Mutating an antibody Fv against thioredoxin

The target is thioredoxin from Cystobacterineae: MAGDVIELGDAEFQREVLESNEPVLVDFTATWCPPCRVLAPVIDSLAAEYKGRMKMAKLNVDDHPRTPEQYGIRAMPTLLFFKGGKVVKQVVGAVPRAKLEEAVRQVL

The starting antibody Fv is: VH: QVQLVESGGGVVQPGRSLRLSCAASGFSISDGYMHWVRQAPGKGLEWVAVMWGSKGKTDYVDSVKGRFTISRDNSKNTLYLQMNRLRAEDTAVYYCARIPLFYYYFPGGGGGEPKAVWGQGTTVTVSS VL: DIQMTQSPSSLSASVGDRVTITCRASQGISDSLGWYQQKPGKAPKRLIYAADKLDSGVPSRFSGSGSGTEFTLTISSVQPEDFVTYYCLQTKSSRGTFGGGTKVEIK

In silico complex, binder last:
């Protein structure tokens, strides 16, 4: 399950997210962030369930600060949904699985 | 429980070197942003250097570039500042600090961020 | 680098007064600003983060406002322990910069 979520850095973002043929959910996260830890297993589960329909990825904002700066990310966790290289939806905070899955389906 | 303790300050002649240490407990220094900040006698706070991320990226205020080196030993959970070619204007209390750039948020309130943590400081005096 | 202009450099107030301190950034920093209090001989203590969010354990008489380039720290009713020095710090990027400080003195 953890293997279904792609770990991104600033260097991989263009190829893995902006140039992706499928929609991409990016979880902007940090290790010191308690709500990020609450959200992580939900993302792992959804990555397995939606494999082949939505790519799910995470980016550590401390290790890779350029991308979060570019998208104005200041609050953790922030989830950005990309489709066709553009942000189409944003979810801020550790929302319940049902709310997150609803957002996933709206982007598909 | 979260604590930073600086050491290694002292009185030295211009042109000499000192190495400051900052021992951390209650969190890992490799997570997030660790800073050195200094304060000359009777003056304001001046940011000096930062180290962040798993790869230990660094940055420095221009006045110390090439003379000061920030580093860390993750096995000892300790941050260092190597200060070479010290000048009289480097005289200050030196603080080690964790200053987060980001905060976290729970929907429906209850947001926050990691606490900013400062040590008590260590004094460096550069005089002949 | 982003310059932070803090004003005033000092002010006088009586207990119970409303005190306002401002910081101006040389370029936009969104809400990436903190306010710090420093008592003599002590390390700074953070009061406000993200421009307007009160740190835990900080009295509610302290508040912050602003975004972009203009920021304000307000003490709604100054108490005896508040006659100390205050600093803003921008953290838009890894290269933080402090304002010059404001000493709040008893009248």
């Amino acid at each position: 399950m953890a293997g279904d979520v792609i770990e991104l850095g600033d260097a991989e973002f263009q190829r893995e997210v902006l140039e992706s043929n499928e929609p991409v959910l990016v979880d902007f996260t940090a290790t010191w962030c308690p709500p990020c830890r609450v959200l992580a297993p939900v993302i792992d589960s959804l990555a397995a369930e939606y494999k082949g329909r939505m790519k799910m990825a995470k980016l550590n904002v401390d290790d890779h600060p350029r991308t979060p700066e570019q998208y104005g990310i200041r609050a953790m966790p922030t989830l950005l949904f990309f489709k066709g290289g553009k942000v189409v939806k944003q979810v801020v905070g550790a929302v319940p699985r049902a709310k997150l899955e609803e957002a996933v389906r709206q982007v598909l | 429980q979260v604590q930073l303790v600086e050491s290694g300050g002292g009185v030295v002649q211009p042109g000499r070197s000192l190495r400051l240490s900052c021992a951390a407990s209650g969190f890992s220094i490799s997570d997030g942003y660790m800073h050195w900040v200094r304060q000359a006698p009777g003056k304001g706070l001046e940011w000096v250097a930062v180290m962040w991320g798993s790869k230990g990226k660094t940055d420095y205020v221009d006045s110390v570039k090439g003379r000061f080196t920030i580093s860390r030993d993750n096995s000892k959970n300790t941050l260092y500042l190597q200060m070479n070619r010290l000048r009289a204007e480097d005289t200050a209390v030196y603080y080690c600090a964790r200053i987060p750039l980001f905060y976290y948020y729970f929907p429906g309130g209850g947001g926050g961020e990691p606490k900013a943590v400062w040590g008590q400081g260590t004094t460096v005096t550069v005089s002949s | 680098d982003i310059q932070m202009t803090q004003s005033p450099s000092s002010l006088s107030a009586s207990v119970g007064d409303r005190v306002t301190i401002t910081c101006r950034a040389s370029q936009g920093i969104s809400d990436s600003l903190g306010w710090y209090q420093q008592k003599p001989g002590k390390a700074p203590k953070r009061l406000i983060y993200a421009a307007d969010k009160l740190d835990s354990g900080v009295p509610s008489r302290f508040s912050g406002s602003g975004s972009g380039t203009e920021f304000t720290l307000t003490i709604s009713s100054v108490q005896p322990e508040d006659f100390v020095t205050y600093y803003c710090l921008q953290t838009k990027s890894s290269r933080g910069t402090f304002g010059g400080g404001t000493k709040v003195e008893i009248k």

The site spans target loop residues W32, C33, V61 to D63 and G72 to M76, with helical P34, P35, P65 and P68 to Y71. Numbering is sequential along each chain, and residues not marked heavy-chain or light-chain belong to the target. Every structure and outcome here comes from computation, and none from experiment. Each candidate is made from and compared with the reference, the best design so far, initially the starting Fv.

What does heavy-chain G53R + F102L do? These CDR-H2 and CDR-H3 residues have no known contacts, since the starting Fv cannot be placed reliably on the target.

Result: Predicted binding is essentially unchanged. The pose remains uncertain, leaving no contacts to interpret, and neither mutation is kept.

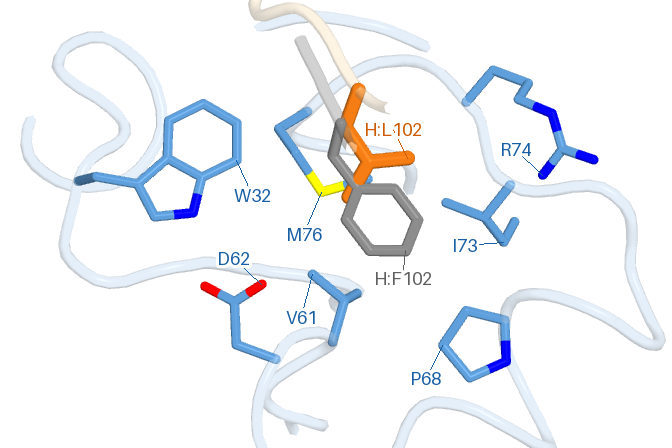
Heavy-chain F102L near target W32, V61, P68 and M76, with the old side chain gray, the new one orange and target residues blue. Only one of the repeated predictions is pictured each time, with dashes for its possible hydrogen bonds; the discussion ignores those that don't recur across predictions.

How does light-chain S30Y fare? This CDR-L1 serine likewise has no established partner.

Result: Predicted binding is greatly improved, and this becomes the reference. A definite pose emerges, with the tyrosine hydrogen-bonding to the Q70 backbone and resting on G72. Glycine leaves the backbone exposed, which probably suits a flat ring with a polar tip.

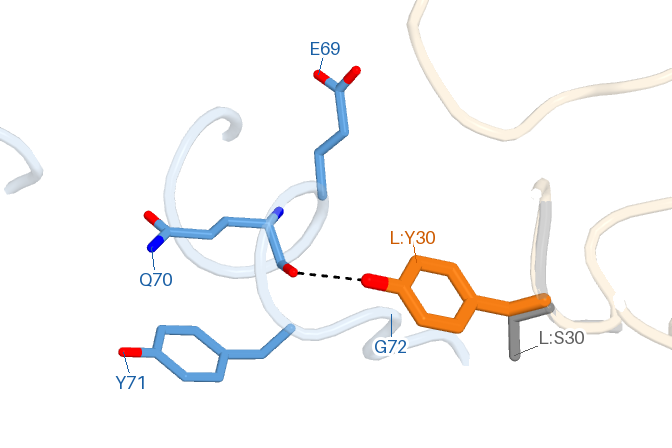
Light-chain S30Y with target E69, Q70, Y71 and G72.

What follows from heavy-chain S54N? The serine, in CDR-H2, only grazes D63.

Result: The mutation is predicted to be harmless, but is not adopted. Asparagine finds no lasting partner, suggesting that the serine's contact matters little.

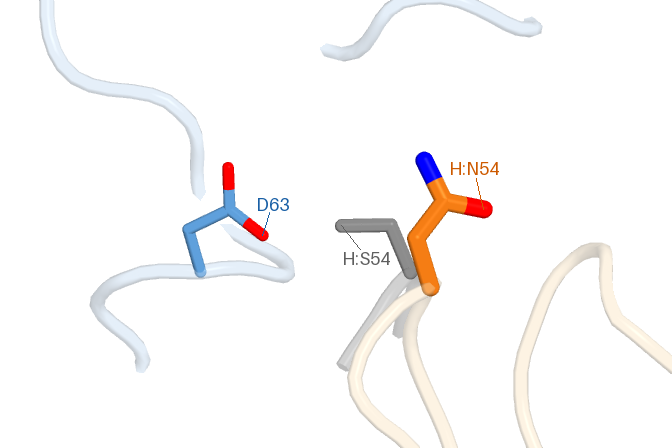
Heavy-chain S54N with target D63.

What about light-chain Y30D? The tyrosine bonds to the Q70 backbone and covers G72.

Result: This candidate is predicted to bind far worse, and the pose becomes unreliable. Aspartate lacks the ring and the donor hydroxyl, so it probably cannot replace either contact.

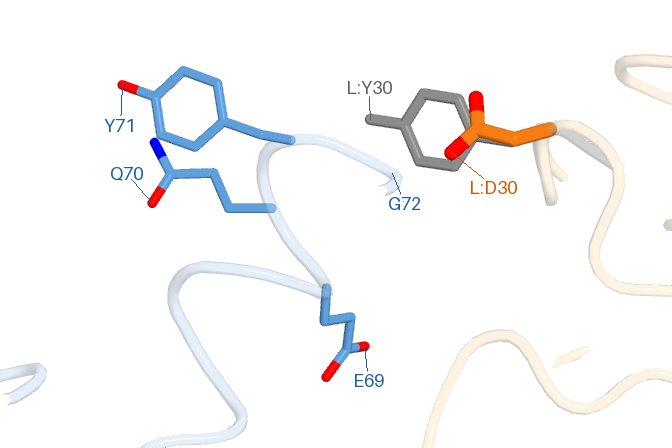
Light-chain Y30D with target E69, Q70, Y71 and G72.

How does heavy-chain Y104H + light-chain S32D compare? The CDR-H3 tyrosine lies against W32, P34, P35 and M76, while the CDR-L1 serine touches and hydrogen-bonds to R74.

Result: Predicted binding is sharply reduced. The aspartate forms a salt bridge with R74, but the histidine merely brushes that arginine and the pose shifts. Heavy-chain D31 and Y33 gain contacts, while heavy-chain F102 leaves W32, V61 and P68. The lost hydrophobic packing may outweigh the new polar bonds.

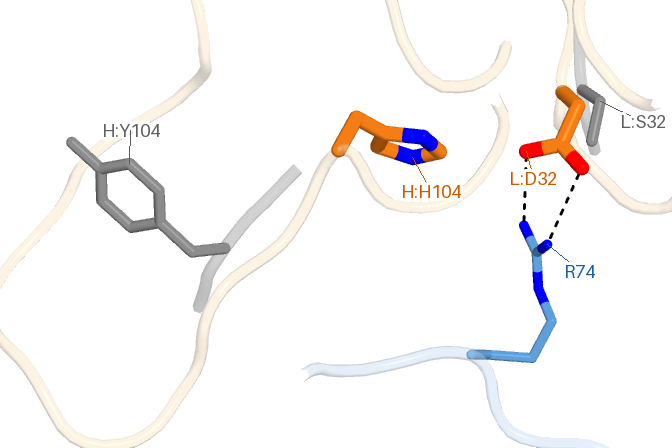
Heavy-chain Y104H + light-chain S32D with target R74.

What happens with heavy-chain Y104W + F106W? Both CDR-H3 rings sit on P34 and P35, and the tyrosine also reaches W32 and M76.

Result: Predicted binding stays about level, so the reference stands. Heavy-chain W104 trades M76 for C33, and heavy-chain W106 adds V38. The prolines appear to accept larger rings without rewarding them.

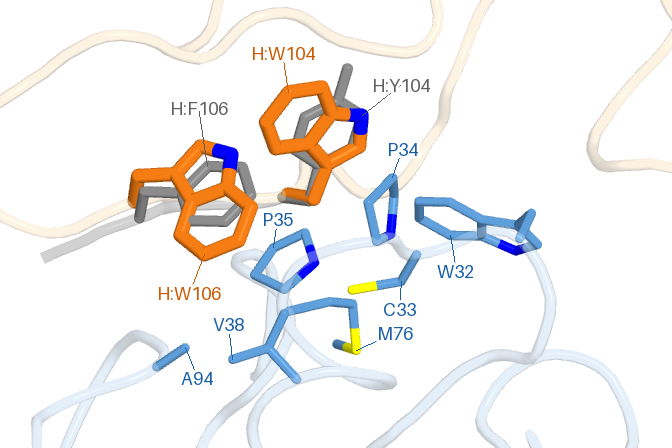
Heavy-chain Y104W + F106W with target W32, C33, P34, P35, V38 and M76.

Where does heavy-chain Y33G + L101M land? The CDR-H1 tyrosine lightly touches V61, D62 and P65, and the CDR-H3 leucine skims R74.

Result: It comes out behind in the prediction. The methionine's backbone hydrogen-bonds to R74, while the glycine has no stable contact. Removing the ring may loosen the loop, though either mutation could be responsible.

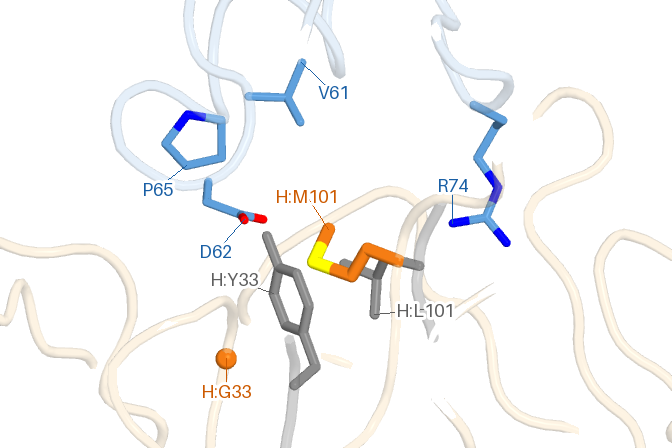
Heavy-chain Y33G + L101M with target V61, D62, P65 and R74.

What is the effect of heavy-chain Y104W + light-chain Y30A? The first tyrosine covers W32, P34, P35 and M76, and the second engages Q70 and G72.

Result: The pair is predicted to be very harmful, and no dependable pose remains. The alanine is the likelier cause, since heavy-chain W104 is tolerated in another pairing, whereas serine and aspartate at light-chain 30 also leave the pose uncertain.

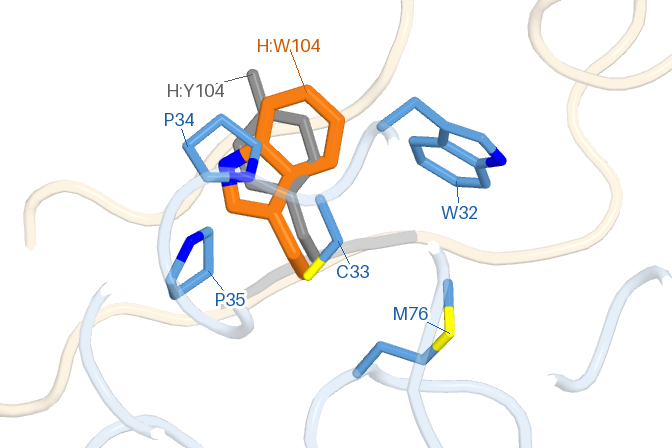
Heavy-chain Y104W with target W32, C33, P34, P35 and M76.

How does heavy-chain Y105V + light-chain S32Y perform? The CDR-H3 tyrosine makes a backbone-to-backbone hydrogen bond with M76 and leans on V92; the serine bonds to R74.

Result: Predicted binding is reduced. Valine keeps the backbone bond but loses V92. The new tyrosine still touches R74 but bonds to the I73 backbone instead, and light-chain K92 gains a salt bridge with E69. These gains apparently fail to cover the losses.

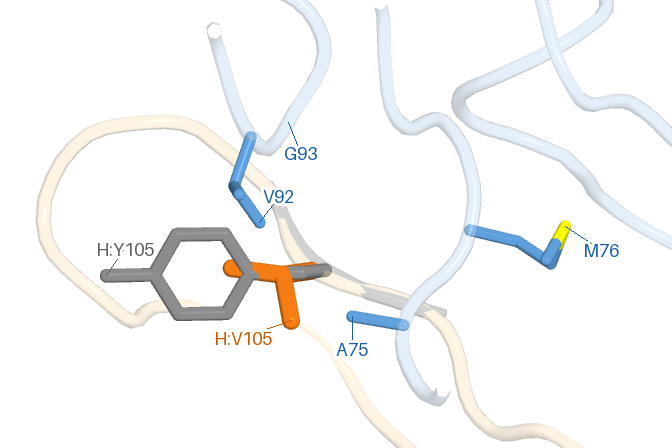
Heavy-chain Y105V with target A75, M76, V92 and G93.

What comes of heavy-chain S54A + F102Y? The serine is at the fringe of D63, and the phenylalanine nestles among W32, V61, P68, I73, R74 and M76.

Result: This candidate is predicted to bind far better and becomes the reference. The tyrosine keeps the same neighbors, and the alanine has no steady partner. Elsewhere, heavy-chain Y33 gains a hydrogen bond to D62, heavy-chain D31 meets W32 and heavy-chain K57 meets D63, while heavy-chain F106 leaves P35. The heavy chain may be seated better, but the two mutations' shares cannot be separated.

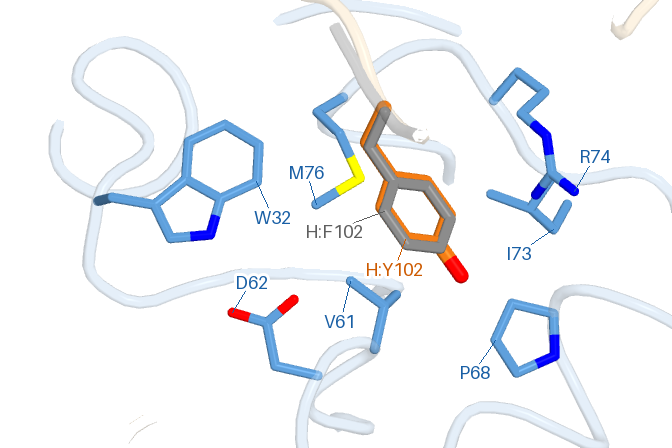
Heavy-chain F102Y with target W32, V61, P68, I73, R74 and M76.

What does heavy-chain Y103F + P114H bring? In CDR-H3, the tyrosine's backbone pairs with the backbones of R74 and M76, and the proline just reaches W32.

Result: Predicted binding is much reduced. Phenylalanine keeps both bonds and lies against R74, while histidine settles on W32 and heavy-chain D31 loses it. The contacts do not explain so large a drop.

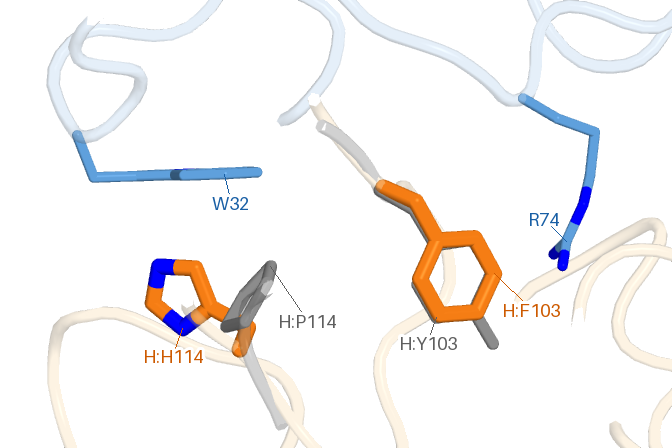
Heavy-chain Y103F + P114H with target W32 and R74.

How does heavy-chain Y33Q + Y102R turn out? The first tyrosine touches and hydrogen-bonds to D62; the second fills the largely hydrophobic patch around V61, I73 and M76.

Result: It falls far behind in the prediction. Glutamine keeps the D62 bond, but arginine holds no steady contact. The pose moves, heavy-chain Y103 loses both backbone bonds, and heavy-chain F106 gains W32, C33 and P35. A positive charge probably suits this greasy patch beside R74 poorly, though the glutamine may contribute.

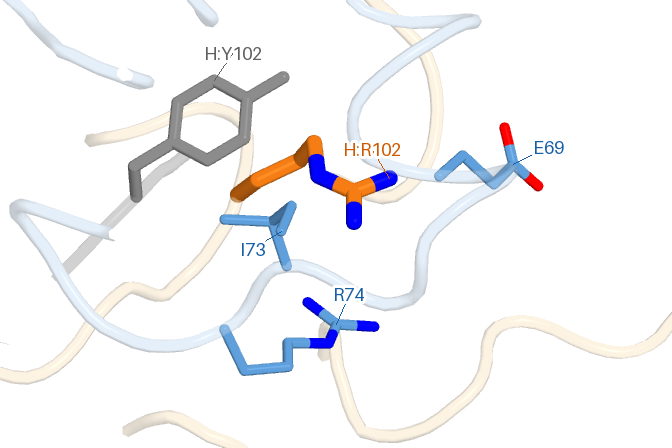
Heavy-chain Y102R with target E69, I73 and R74.

What of heavy-chain Y102L alone? The ring spans W32, V61, P68, I73, R74 and M76.

Result: The mutation is predicted to be severely harmful, leaving the pose unresolved. Since phenylalanine and tyrosine both fit here, the patch seems to need a broad ring, and hydrophobicity alone is not enough.

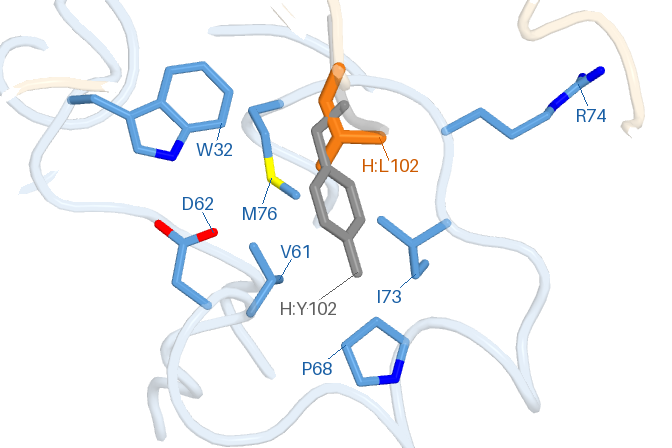
Heavy-chain Y102L with target W32, V61, P68, I73, R74 and M76.

What does heavy-chain Y33F change? The tyrosine rests against D62 and hydrogen-bonds to it.

Result: The candidate is predicted to bind much worse. Phenylalanine scarcely touches D62, although heavy-chain F106 regains P35. Only a hydroxyl is removed, so its bond to the carboxylate is probably important.

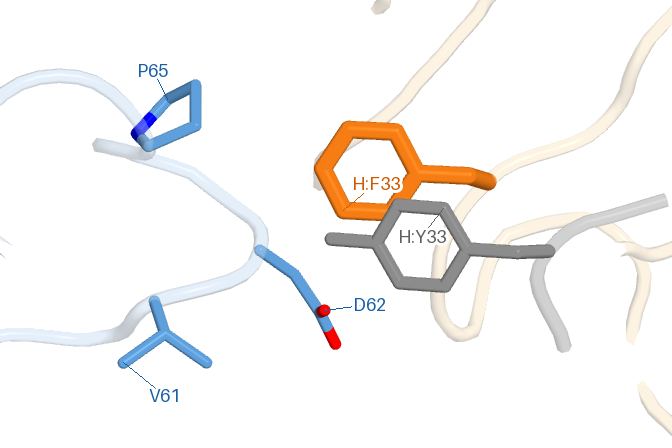
Heavy-chain Y33F with target V61, D62 and P65.

How does heavy-chain F106L + light-chain T91D measure up? The phenylalanine sits on P34, and the CDR-L3 threonine makes faint contact with R74.

Result: Predicted binding is improved, and both mutations enter the reference. The leucine has no persistent contact, while the aspartate forms a salt bridge with R74. Charge pairing is a plausible reason, though neither mutation is tested alone.

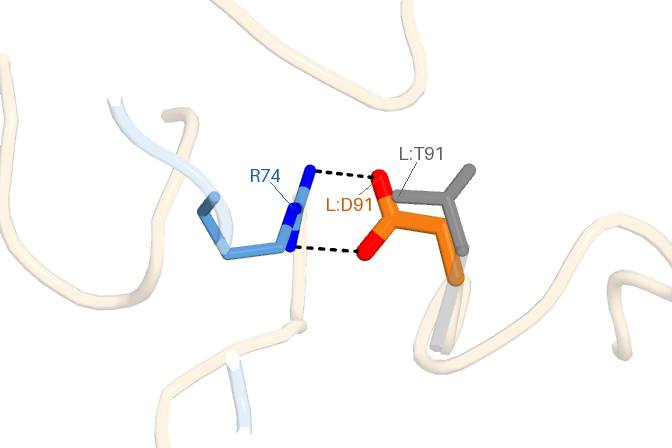
Light-chain T91D with target R74.

What happens with heavy-chain L101F + Y104F? The leucine brushes R74, and the tyrosine covers W32, C33, P34, P35 and M76.

Result: Predicted binding is greatly reduced. Heavy-chain F101 lies against R74 and bonds to it through its own backbone, but heavy-chain F104 misses C33 and heavy-chain Y33 stops packing on D62. Added bulk or the missing hydroxyl may disturb the fit; the contacts do not settle which.

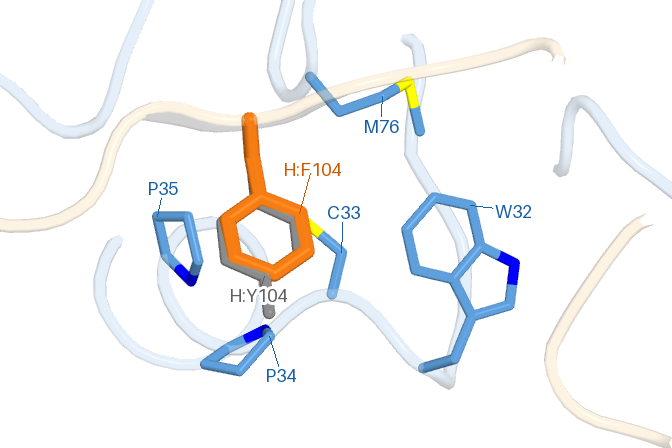
Heavy-chain Y104F with target W32, C33, P34, P35 and M76.

The best design overall carries heavy-chain S54A + F102Y + F106L and light-chain S30Y + T91D. It has a confidently modelled interface and is predicted to bind far better than the start.

Its sequence is: VH: QVQLVESGGGVVQPGRSLRLSCAASGFSISDGYMHWVRQAPGKGLEWVAVMWGAKGKTDYVDSVKGRFTISRDNSKNTLYLQMNRLRAEDTAVYYCARIPLYYYYLPGGGGGEPKAVWGQGTTVTVSS VL: DIQMTQSPSSLSASVGDRVTITCRASQGIYDSLGWYQQKPGKAPKRLIYAADKLDSGVPSRFSGSGSGTEFTLTISSVQPEDFVTYYCLQDKSSRGTFGGGTKVEIK

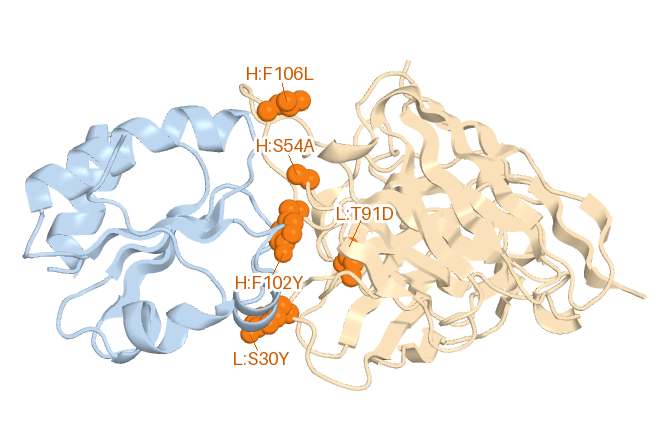
The final complex, with the target pale blue, the binder pale orange and side chains that differ from the start as orange spheres.

For this target, the predictions favor a core of CDR-H3 aromatics: a ring, here tyrosine, at heavy-chain 102 among V61, P68, I73 and M76, and tyrosine or perhaps tryptophan at heavy-chain 104 over W32, P34 and P35. Between them, the heavy-chain Y103 backbone pairs with R74 and M76. Around this core they favor tyrosine at light-chain 30 for Q70 and G72, tyrosine at heavy-chain 33 for D62 and, less certainly, aspartate at light-chain 91 with serine at light-chain 32 for R74. Heavy-chain 54 and 106 appear more tolerant.

The predictions argue against small or acidic residues at light-chain 30, leucine and probably arginine at heavy-chain 102, and removing the heavy-chain Y33 hydroxyl. They also caution against adding a salt bridge or hydrogen bond at the expense of established packing.